Designing a Minibinder Against a Bacterial Transglutaminase-like Protein

The surface this binder covers is a mixed one. Tyrosines, phenylalanines and leucines offer greasy and aromatic patches, a loop rich in glycine and alanine leaves its backbone open to hydrogen bonds, and lysines and arginines at the edges add positive charge. It belongs to a transglutaminase-like domain-containing protein from bacteria. The binder is a 65-residue minibinder with three helices and a loop-like C-terminal tail, and helix 1 and the tail supply most of its contacts.

Every structure and every effect on binding described here is a structure prediction model's reasonable guess, not a measurement.

Target sequence: MISKLNSKLPNVSNSLEYERVEKISLDLQEILEEIYYKSPAGGCYLIGHCLSEILNEYGLVSRKVTGKLALHIKNTNDKYAKYGIINLKGHYIGNYHTWCEVVINNETYIIDPSLKYNKLALKQYFDIKVNNKIPNLVFSKKANTYIYKYIEDISLECQSMSFLKRISTCRINEIVTKTLEKQNNEIRKAS
Starting binder, the first reference: MSEKERKKEEKVLEFFLERLLDFFEDVPPEAIKLLSELIKKGFSAAEIAKILFSKFGGFFEFVPV

Folding the sequences together gives this model.
Amino acid sequence: MISKLNSKLPNVSNSLEYERVEKISLDLQEILEEIYYKSPAGGCYLIGHCLSEILNEYGLVSRKVTGKLALHIKNTNDKYAKYGIINLKGHYIGNYHTWCEVVINNETYIIDPSLKYNKLALKQYFDIKVNNKIPNLVFSKKANTYIYKYIEDISLECQSMSFLKRISTCRINEIVTKTLEKQNNEIRKAS
Amino acid sequence: MSEKERKKEEKVLEFFLERLLDFFEDVPPEAIKLLSELIKKGFSAAEIAKILFSKFGGFFEFVPV
Repeated sequence: MISKLNSKLPNVSNSLEYERVEKISLDLQEILEEIYYKSPAGGCYLIGHCLSEILNEYGLVSRKVTGKLALHIKNTNDKYAKYGIINLKGHYIGNYHTWCEVVINNETYIIDPSLKYNKLALKQYFDIKVNNKIPNLVFSKKANTYIYKYIEDISLECQSMSFLKRISTCRINEIVTKTLEKQNNEIRKAS
Repeated sequence: MSEKERKKEEKVLEFFLERLLDFFEDVPPEAIKLLSELIKKGFSAAEIAKILFSKFGGFFEFVPV
């Protein structure tokens, strides 16, 4: 009885790390919304790069991941909005998607702060409404669900990497620095 | 291509141009030079957007459909 209960309860360290990573990602979203005139939609490579750098600054093992993404289209039987070539019904609307992985207590999680903006952009520019249950922030051990499917494909990174070298390091530094500052202020208020 | 499909493509190309300007607050000189050249040559806004997408669109995960 006791051993089964212990195996189902998160330890305090895991719970704190989950909450920390979630809060960092929410703060990043707020900073992106302050910096960009309309929205950061379409810039998942930059966003994933910034998030992985921020998480690494806090001592977490994290990396950006590029690949394919399928988002279930609301009120359809198995139709998807697709980033990359995927053998699923639906619409090809993007070349790639970039998200992050983070390791918490030897377990790998996907984390994706871009979906908040991608859901809005798909509605506004593509007339596609994705499933309501798709969260604005994906933070999960499961990469493949009915409502979203993340498929790593490193061959797709070459398309975005050469362009990242042209983006100003000042913009990356601004996003990372402001997110770290926001986190530090919130820690001080809570202490 | 139908009028509906053409309008849809134009909408996504506008989206790309908005993001290009927003993401590159200090637009690279090569992009500014190319934009200027294409305007002087009389290219339409849609043609300019397609050309800029082909050269500078790698940061942008969406495609014009």

Each variant below is compared with the reference, meaning the best design so far.

1. Q: Three replacements come together: R19->L on helix 1, and G58->K and F60->T in the tail. In the reference, the R19 side chain hydrogen-bonds to the backbone of the target's S39, the backbone of G58 hydrogen-bonds to target Y96, and F60 packs against target G42. Does this variant improve binding to the target?
A: No, it is predicted to make binding much worse, so the reference stays. The model finds no placement it trusts, so there are no new contacts to read. Losing an arginine and an aromatic ring together may cost too much, but the three effects can't be separated.

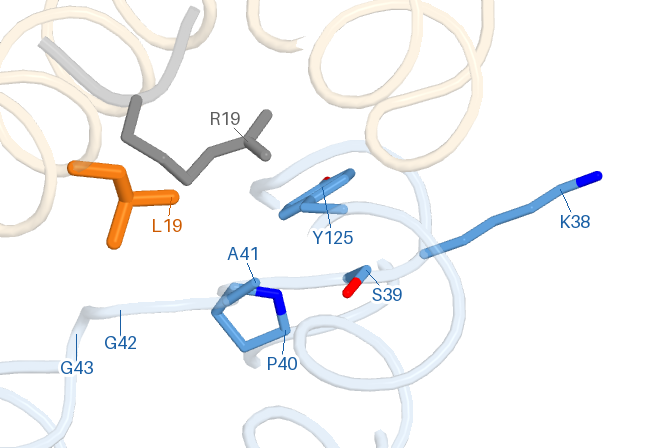
Binder R19->L beside target residues K38 to G43 and Y125, with the old side chain gray, the new one orange and the target blue. The close-ups each come from a single predicted structure, whose polar contacts are dashed; the text follows the consensus of the predictions, so the two can differ.

2. Q: K55->V sits on helix 3, F59->K and E61->N in the tail. The backbone of K55 hydrogen-bonds to target R166. F59 packs on target F163, and its backbone bonds to Y96. E61 pairs backbone to backbone with target G42 and N95, packs around G42, C44, Y83 and Y96, and hydrogen-bonds to H97 and N118. Up, down or flat: how does the variant affect binding?
A: Down, and by a large margin in the prediction; the reference is unchanged. N61 keeps only its packing on Y96, V55 has no lasting contact, and K59 lies close to target R166. Two positive charges side by side probably repel, though the lost E61 contacts could matter as much.

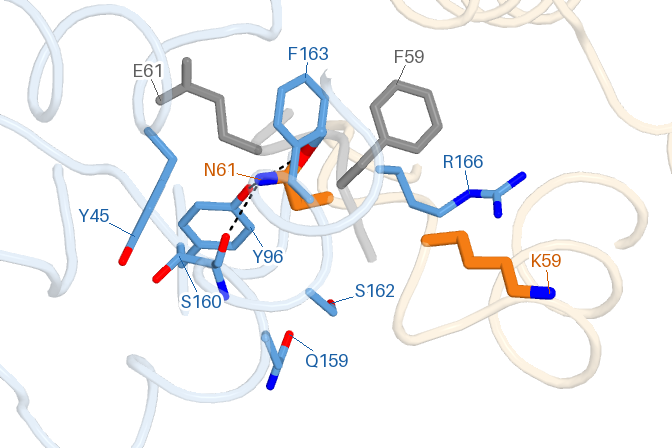
Binder E61->N and F59->K near target Y45, Y96, F163 and R166, with the old binder laid onto the new pose.

3. Q: All three replacements are in the tail: F60->L, V63->S and V65->Q. F60 packs on target G42. V63 packs along target Y92 to N95 and pairs backbone to backbone with I93. V65 makes no lasting contact. Does the variant weaken or strengthen the association of the binder with the target?
A: It is predicted to strengthen it, and all three replacements carry forward into the new reference. L60 still packs on G42, S63 keeps its backbone pairing with I93 while giving up the side-chain packing, and Q65 grazes Y92. The surviving backbone pairing may be why a small polar serine is tolerated, but no single replacement can claim the gain.

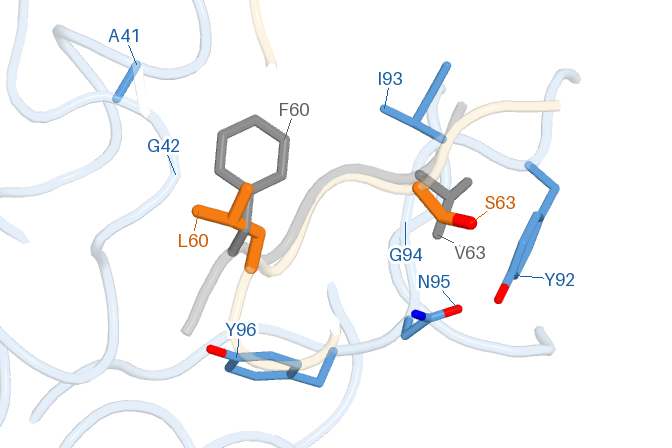
Binder V63->S and F60->L beside target A41, G42 and Y92 to Y96.

4. Q: E61->D is made alone, shortening an acidic side chain in the tail. E61 packs among target G42, C44, Y83 and Y96, hydrogen-bonds to H97 and N118, and pairs through its backbone with N95. What would you expect this to do to the strength of binding, if anything?
A: Probably strengthen it, according to the model, and D61 joins the reference. D61 keeps the packing and the bonds to H97 and N118, while its backbone now pairs with G42 instead of N95. The shorter acid perhaps fits this crowded spot better without giving up its charge.

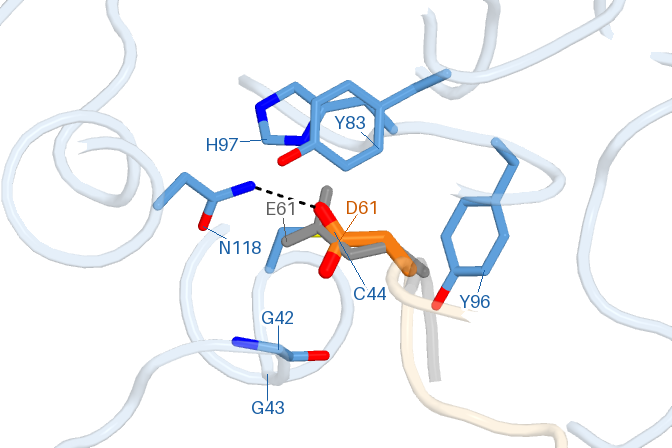
Binder E61->D among target G42, G43, C44, Y83, Y96, H97 and N118.

5. Q: E14->Y is on helix 1, E25->L in the loop after it, and G58->V in the tail. E14 packs on target Y125, E25 has no lasting contact, and G58 only grazes target Y96, C158 and S160. Classify the variant as affinity-enhancing, affinity-reducing or neutral toward the target.
A: Affinity-reducing, strongly so in the prediction, and the reference holds. The binder settles differently: Y14 loses its hold on Y125, L25 packs on S168 and pairs by backbone with R166, and V58 lightly meets G42 and Y45. Bulkier side chains may push the binder out of place, but which one is responsible is unclear.

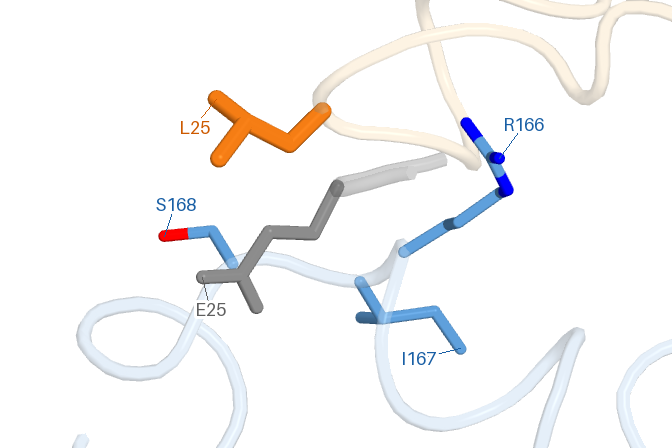
Binder E25->L near target R166, I167 and S168, with the old binder laid onto the new pose.

6. Q: V12->F is a single replacement on helix 1, where V12 packs on target F126. Does it improve binding to the target?
A: No, it is predicted to be roughly neutral, and the reference keeps V12. F12 still packs on F126. The G58 backbone regains its hydrogen bond to Y96, while F15, E18 and D22 each lose a contact. Swapping one hydrophobic side chain for another against an aromatic ring plausibly changes little overall.

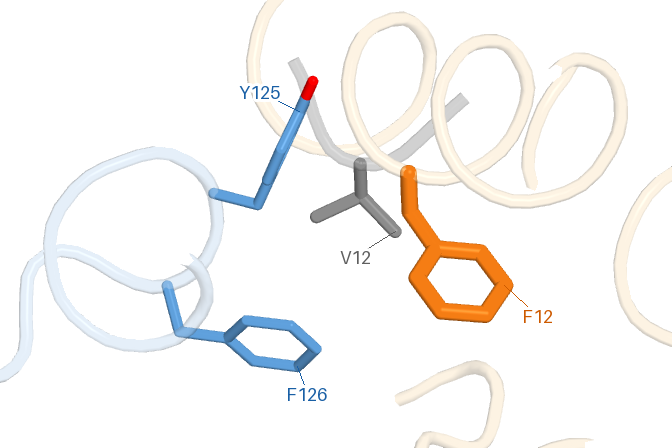
Binder V12->F against target Y125 and F126.

7. Q: L60->I, again alone, exchanges two side chains of equal size in the tail. L60 packs on target G42. Up, down or flat: what happens to binding?
A: Down, with a large predicted loss, so L60 stays. I60 leaves G42 for slight contact with S39, A41 and Y125, while F15 loses its packing on A41 and E18 its packing on Y125. Since both residues are hydrophobic, the difference probably lies in where the side chain branches.

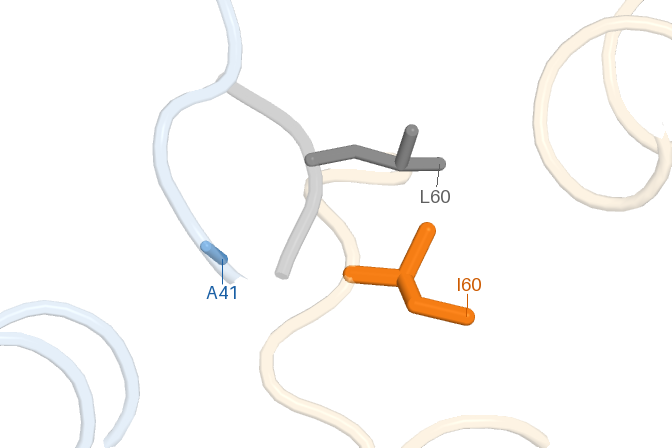
Binder L60->I near target A41, with the old binder laid onto the new pose.

8. Q: F15->V and D22->H are on helix 1, F59->V in the tail. F15 packs on target A41, A121, Y125 and F126. D22 packs on target Y36 and Y37, and its side chain hydrogen-bonds to the backbone of Y37, K38 and S39. The F59 backbone bonds to Y96. Does the variant weaken or strengthen the association?
A: It is expected to weaken it greatly, and the reference stands. The model gives no dependable placement. Replacing two aromatic rings with smaller valines likely removes useful hydrophobic surface, though D22->H may contribute too.

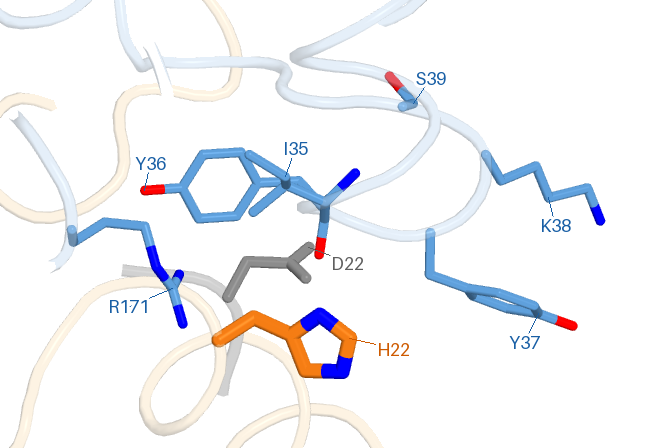
Binder D22->H facing target I35 to S39 and R171.

9. Q: F15->A on helix 1, E25->W in the loop after it and D61->N in the tail come together. F15 packs on target A41, A121, Y125 and F126; E25 has no lasting contact; D61 sits among G42, C44, Y83 and Y96 and bonds to H97 and N118. What would you expect this to do to the strength of binding?
A: Probably weaken it, and severely, by the model's estimate; nothing carries forward. A15 touches only Y125, W25 grazes I167, and N61 keeps its hydrogen bonds but not its packing on G42. The small alanine leaves much of the F15 contact empty, and asparagine lacks the acid's charge; either could matter.

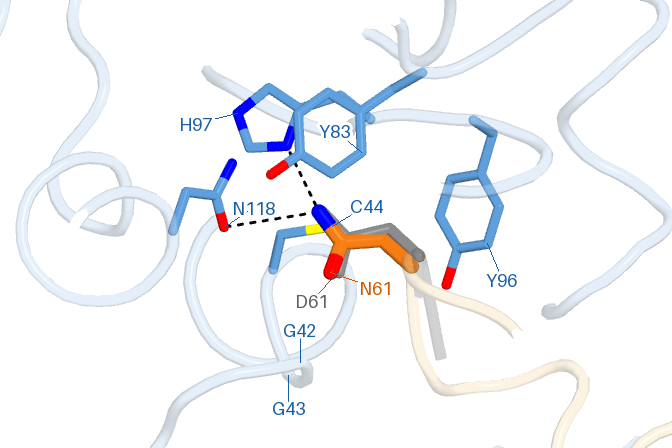
Binder D61->N among target G42, G43, C44, Y83, Y96, H97 and N118.

10. Q: R19->H is on helix 1, F53->T on helix 3 and L60->F in the tail. The R19 side chain now hydrogen-bonds to the backbone of both S39 and A41 on the target, F53 grazes target N95, and L60 packs on G42. Is the variant affinity-enhancing, affinity-reducing or neutral?
A: Affinity-reducing, by a wide predicted margin, so the reference remains. No trustworthy placement emerges. Histidine is shorter than arginine and may not reach the same backbone, but the other two changes blur the picture.

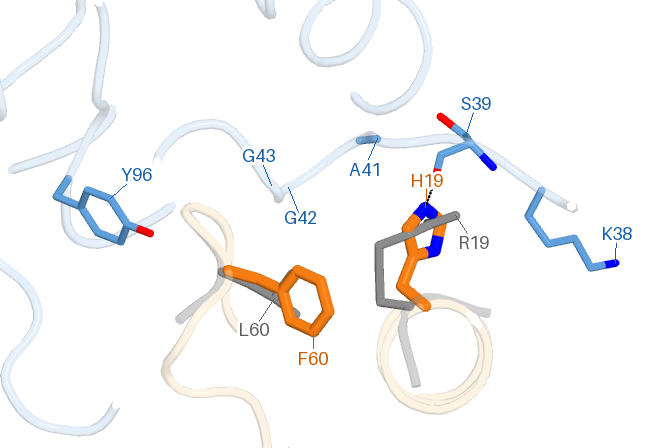
Binder R19->H and L60->F near target K38, S39, A41 to G43 and Y96.

11. Q: K11->S and V12->T are neighbors on helix 1, and F59->L is in the tail. K11 packs on target Y125, V12 on F126, and the F59 backbone hydrogen-bonds to Y96. Does this variant improve binding to the target?
A: No, binding is predicted to be far worse, and all three original residues stay. Again the model offers no reliable placement. Two small polar side chains suit the aromatic Y125 and F126 poorly, which may explain part of the loss.

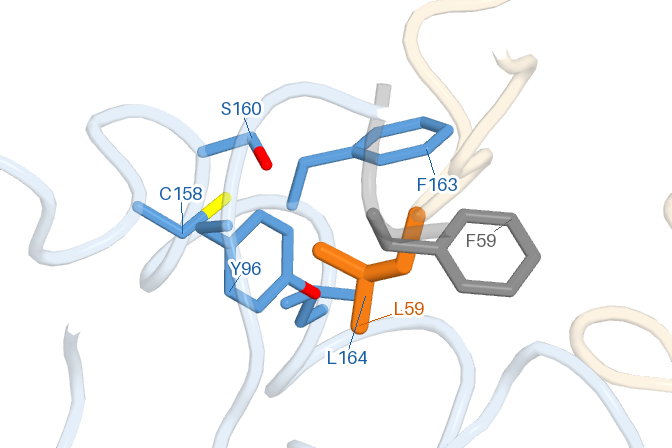
Binder F59->L near target Y96, C158, S160, F163 and L164, with the variant laid onto the earlier design's pose.

12. Q: D22->N closes helix 1, E25->P lies in the loop after it, and G58->K is in the tail. D22 packs on target Y36 and Y37 and bonds to the backbone of Y37, K38 and S39; E25 has no lasting contact; G58 grazes Y96, C158 and S160. Up, down or flat?
A: Up, in the model's prediction, and all three replacements enter the reference. N22 gives up only the bond to K38, P25 lightly meets I167, K58 still grazes Y96, and the binder's E18 gains a salt bridge with target K38. These modest changes don't fully explain the gain, and it can't be assigned to one replacement.

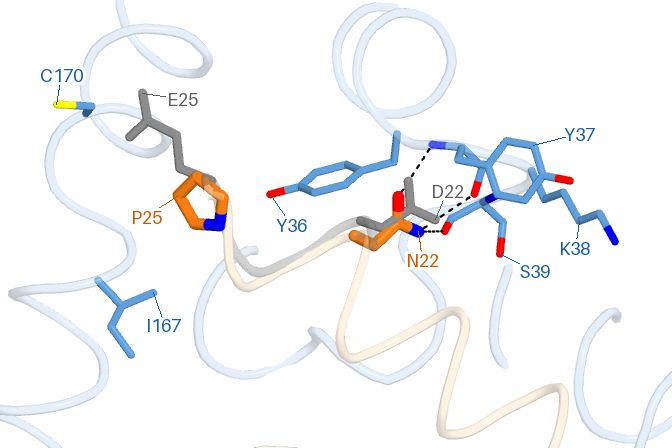
Binder D22->N and E25->P beside target Y36 to S39, I167 and C170.

13. Q: K11->R and N22->Q are on helix 1, L60->F in the tail. K11 grazes target Q124 and Y125, N22 packs on Y36 and Y37 and bonds to the backbone of Y37 and S39, and L60 packs on G42. Does the variant weaken or strengthen the association?
A: It is predicted to weaken it a great deal, leaving the reference as it was. R11 forms a salt bridge with target D127 and F60 still packs on G42, but Q22 only brushes Y36 and R171. Glutamine's extra length may spoil the N22 contacts, though L60->F could also be costly.

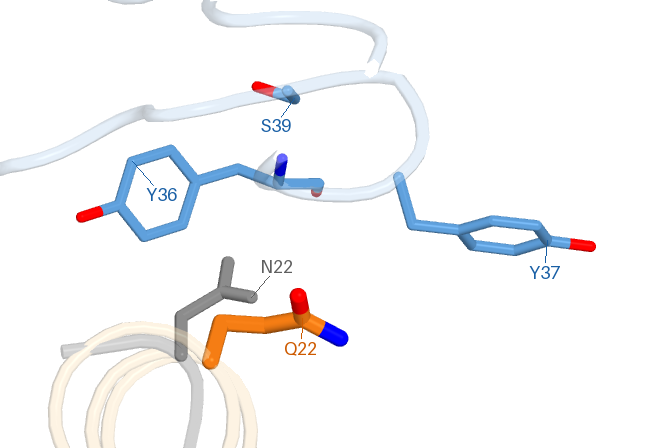
Binder N22->Q beside target Y36, Y37 and S39.

14. Q: K8->R and F23->N are on helix 1, F62->R in the tail. K8 grazes target D127. F23 packs on Y36, P40, G43 and L46, and F62 on G42, Y83, I93, N118, A121, L122 and F126. What would you expect this to do to binding?
A: Probably weaken it sharply, says the prediction, and the reference is kept. No placement can be trusted. Putting a polar and a charged side chain where two phenylalanines meet mostly hydrophobic surroundings is a likely cause.

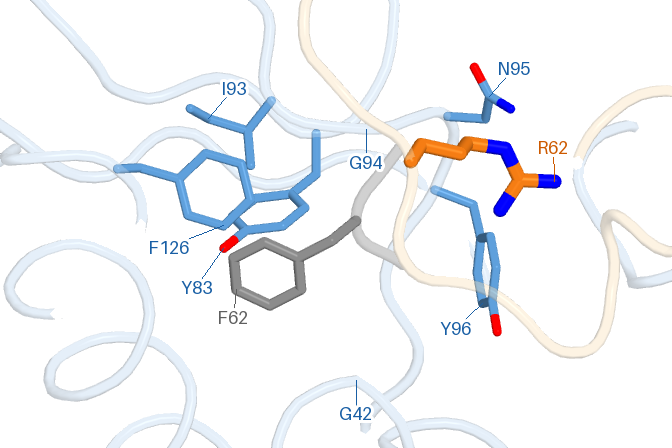
Binder F62->R near target G42, Y83, I93 to Y96 and F126, with the variant laid onto the earlier design's pose.

15. Q: F53->Y, on helix 3, adds a single hydroxyl group. F53 barely meets the target, grazing only N95. Classify this variant as affinity-enhancing, affinity-reducing or neutral.
A: Affinity-reducing, with a surprisingly large predicted drop, so F53 stays. Y53 has no lasting contact. The binder shifts, R19 loses both hydrogen bonds, and F23 picks up packing on G42 and I167. The contacts at position 53 don't explain the result; the added polar group may disturb the binder itself.

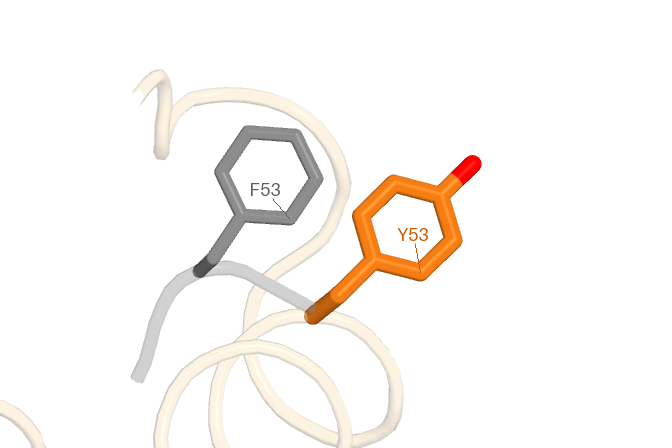
Binder F53->Y, with the old binder laid onto the new pose and no target residue close enough to be drawn.

16. Q: K11->E and F15->M are on helix 1, F62->Y in the tail. K11 grazes target Q124 and Y125, F15 packs on A41, A121, Y125 and F126, and F62 fills a space lined by G42, Y83, I93, N118, A121, L122 and F126. Does this improve binding to the target?
A: No, the model expects much worse binding and the reference is untouched. It finds no placement worth reading. Tyrosine's polar hydroxyl may sit badly in that mostly hydrophobic space, but the charge reversal at K11 and the lost ring at F15 are equally open suspects.

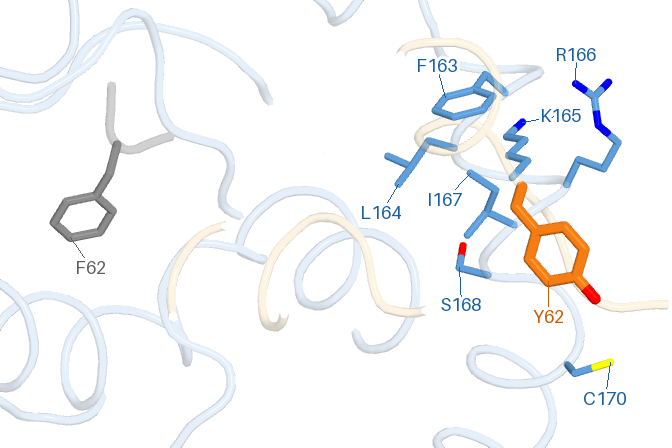
Binder F62->Y near target F163 to S168 and C170, with the variant laid onto the earlier design's pose.

17. Q: K11->V is on helix 1, D61->L and Q65->W in the tail. K11 grazes target Q124 and Y125. D61 packs among G42, C44, Y83 and Y96 and bonds to H97 and N118. The Q65 side chain hydrogen-bonds to the backbone of Y92. Up, down or flat?
A: Down, far down in the prediction, and the reference doesn't change. No firm placement appears. Leucine cannot hydrogen-bond to H97 and N118 through its side chain, a plausible reason, although the other two changes may add to the loss.

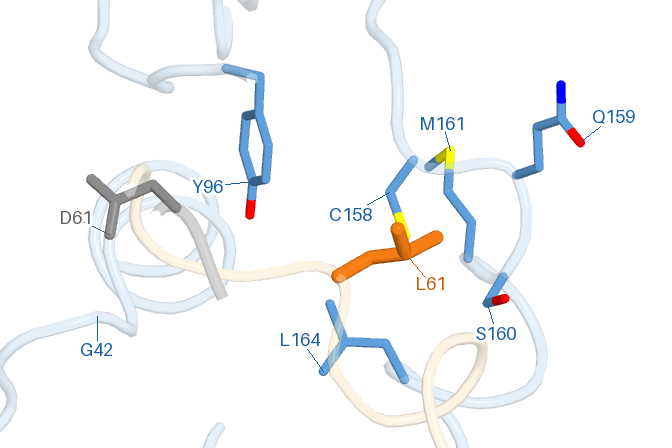
Binder D61->L near target G42, Y96, C158 to M161 and L164, with the variant laid onto the earlier design's pose.

18. Q: R19->M is a single replacement on helix 1. The R19 side chain hydrogen-bonds to the backbone of target S39 and A41. Does the variant weaken or strengthen the association of the binder with the target?
A: It is predicted to weaken it substantially, and R19 stays. M19 packs on G42 instead, the binder shifts, and F59 loses both its backbone bond to Y96 and its packing on L164. Methionine is long enough to reach the loop but cannot replace arginine's hydrogen bonds, which probably matters here.

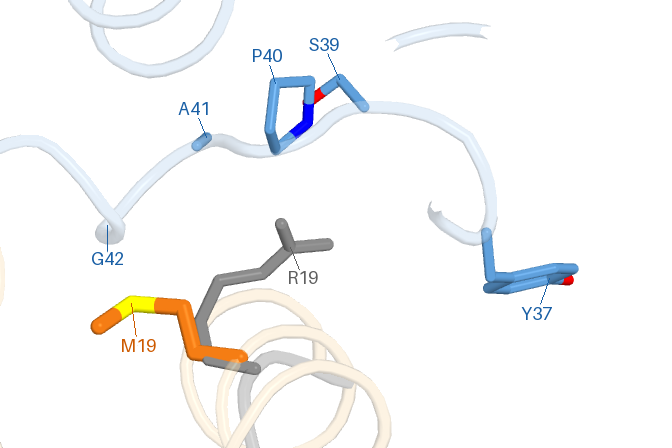
Binder R19->M beside target Y37 to G42.

The best design overall is the reference set by variant 12. It carries seven replacements, D22->N, E25->P, G58->K, F60->L, E61->D, V63->S and V65->Q, and is predicted to bind far better than the starting binder.

Final binder: MSEKERKKEEKVLEFFLERLLNFFPDVPPEAIKLLSELIKKGFSAAEIAKILFSKFGKFLDFSPQ

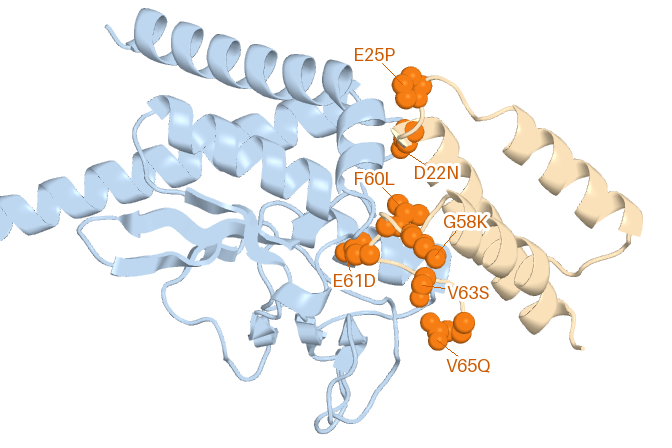
The whole final complex, with the target pale blue, the binder pale orange and the side chains that differ from the start shown as orange spheres.

What does this target want from a binder? The predictions favor two cooperating surfaces: one face of helix 1 and the C-terminal tail.

In the tail, position 61 favors a short acid that can reach target H97 and N118. Aspartate beats glutamate in a direct comparison, while asparagine and leucine appear only in losing combinations. Position 60 favors leucine against G42: isoleucine alone is costly, and phenylalanine never does better, though it is never tested alone against leucine. Position 62 appears to want phenylalanine in its mostly hydrophobic surroundings, since tyrosine and arginine both occur in failed combinations. At position 63, backbone pairing with I93 seems to matter more than a greasy side chain, and serine is accepted.

On helix 1, R19 looks important for its hydrogen bonds to the S39 and A41 backbone. Methionine fails alone, and leucine and histidine fail in company. F15 and F23 supply hydrophobic packing, and every smaller or more polar substitute falls within a losing set. Position 12 accepts valine or phenylalanine about equally against F126. Position 22 seems to suit asparagine, whose side chain bonds to the Y37 and S39 backbone, but that gain came with two other changes. E18, never altered, pairs its negative charge with K38.

The predictions advise against trading the arginine at 19 for a side chain that can't make its hydrogen bonds, putting polar or charged groups in the phenylalanine positions, and placing positive charge near R166. They also advise leaving F53 alone, even though it hardly touches the target. Position 11 remains unsettled, because each of its replacements was tried only alongside others.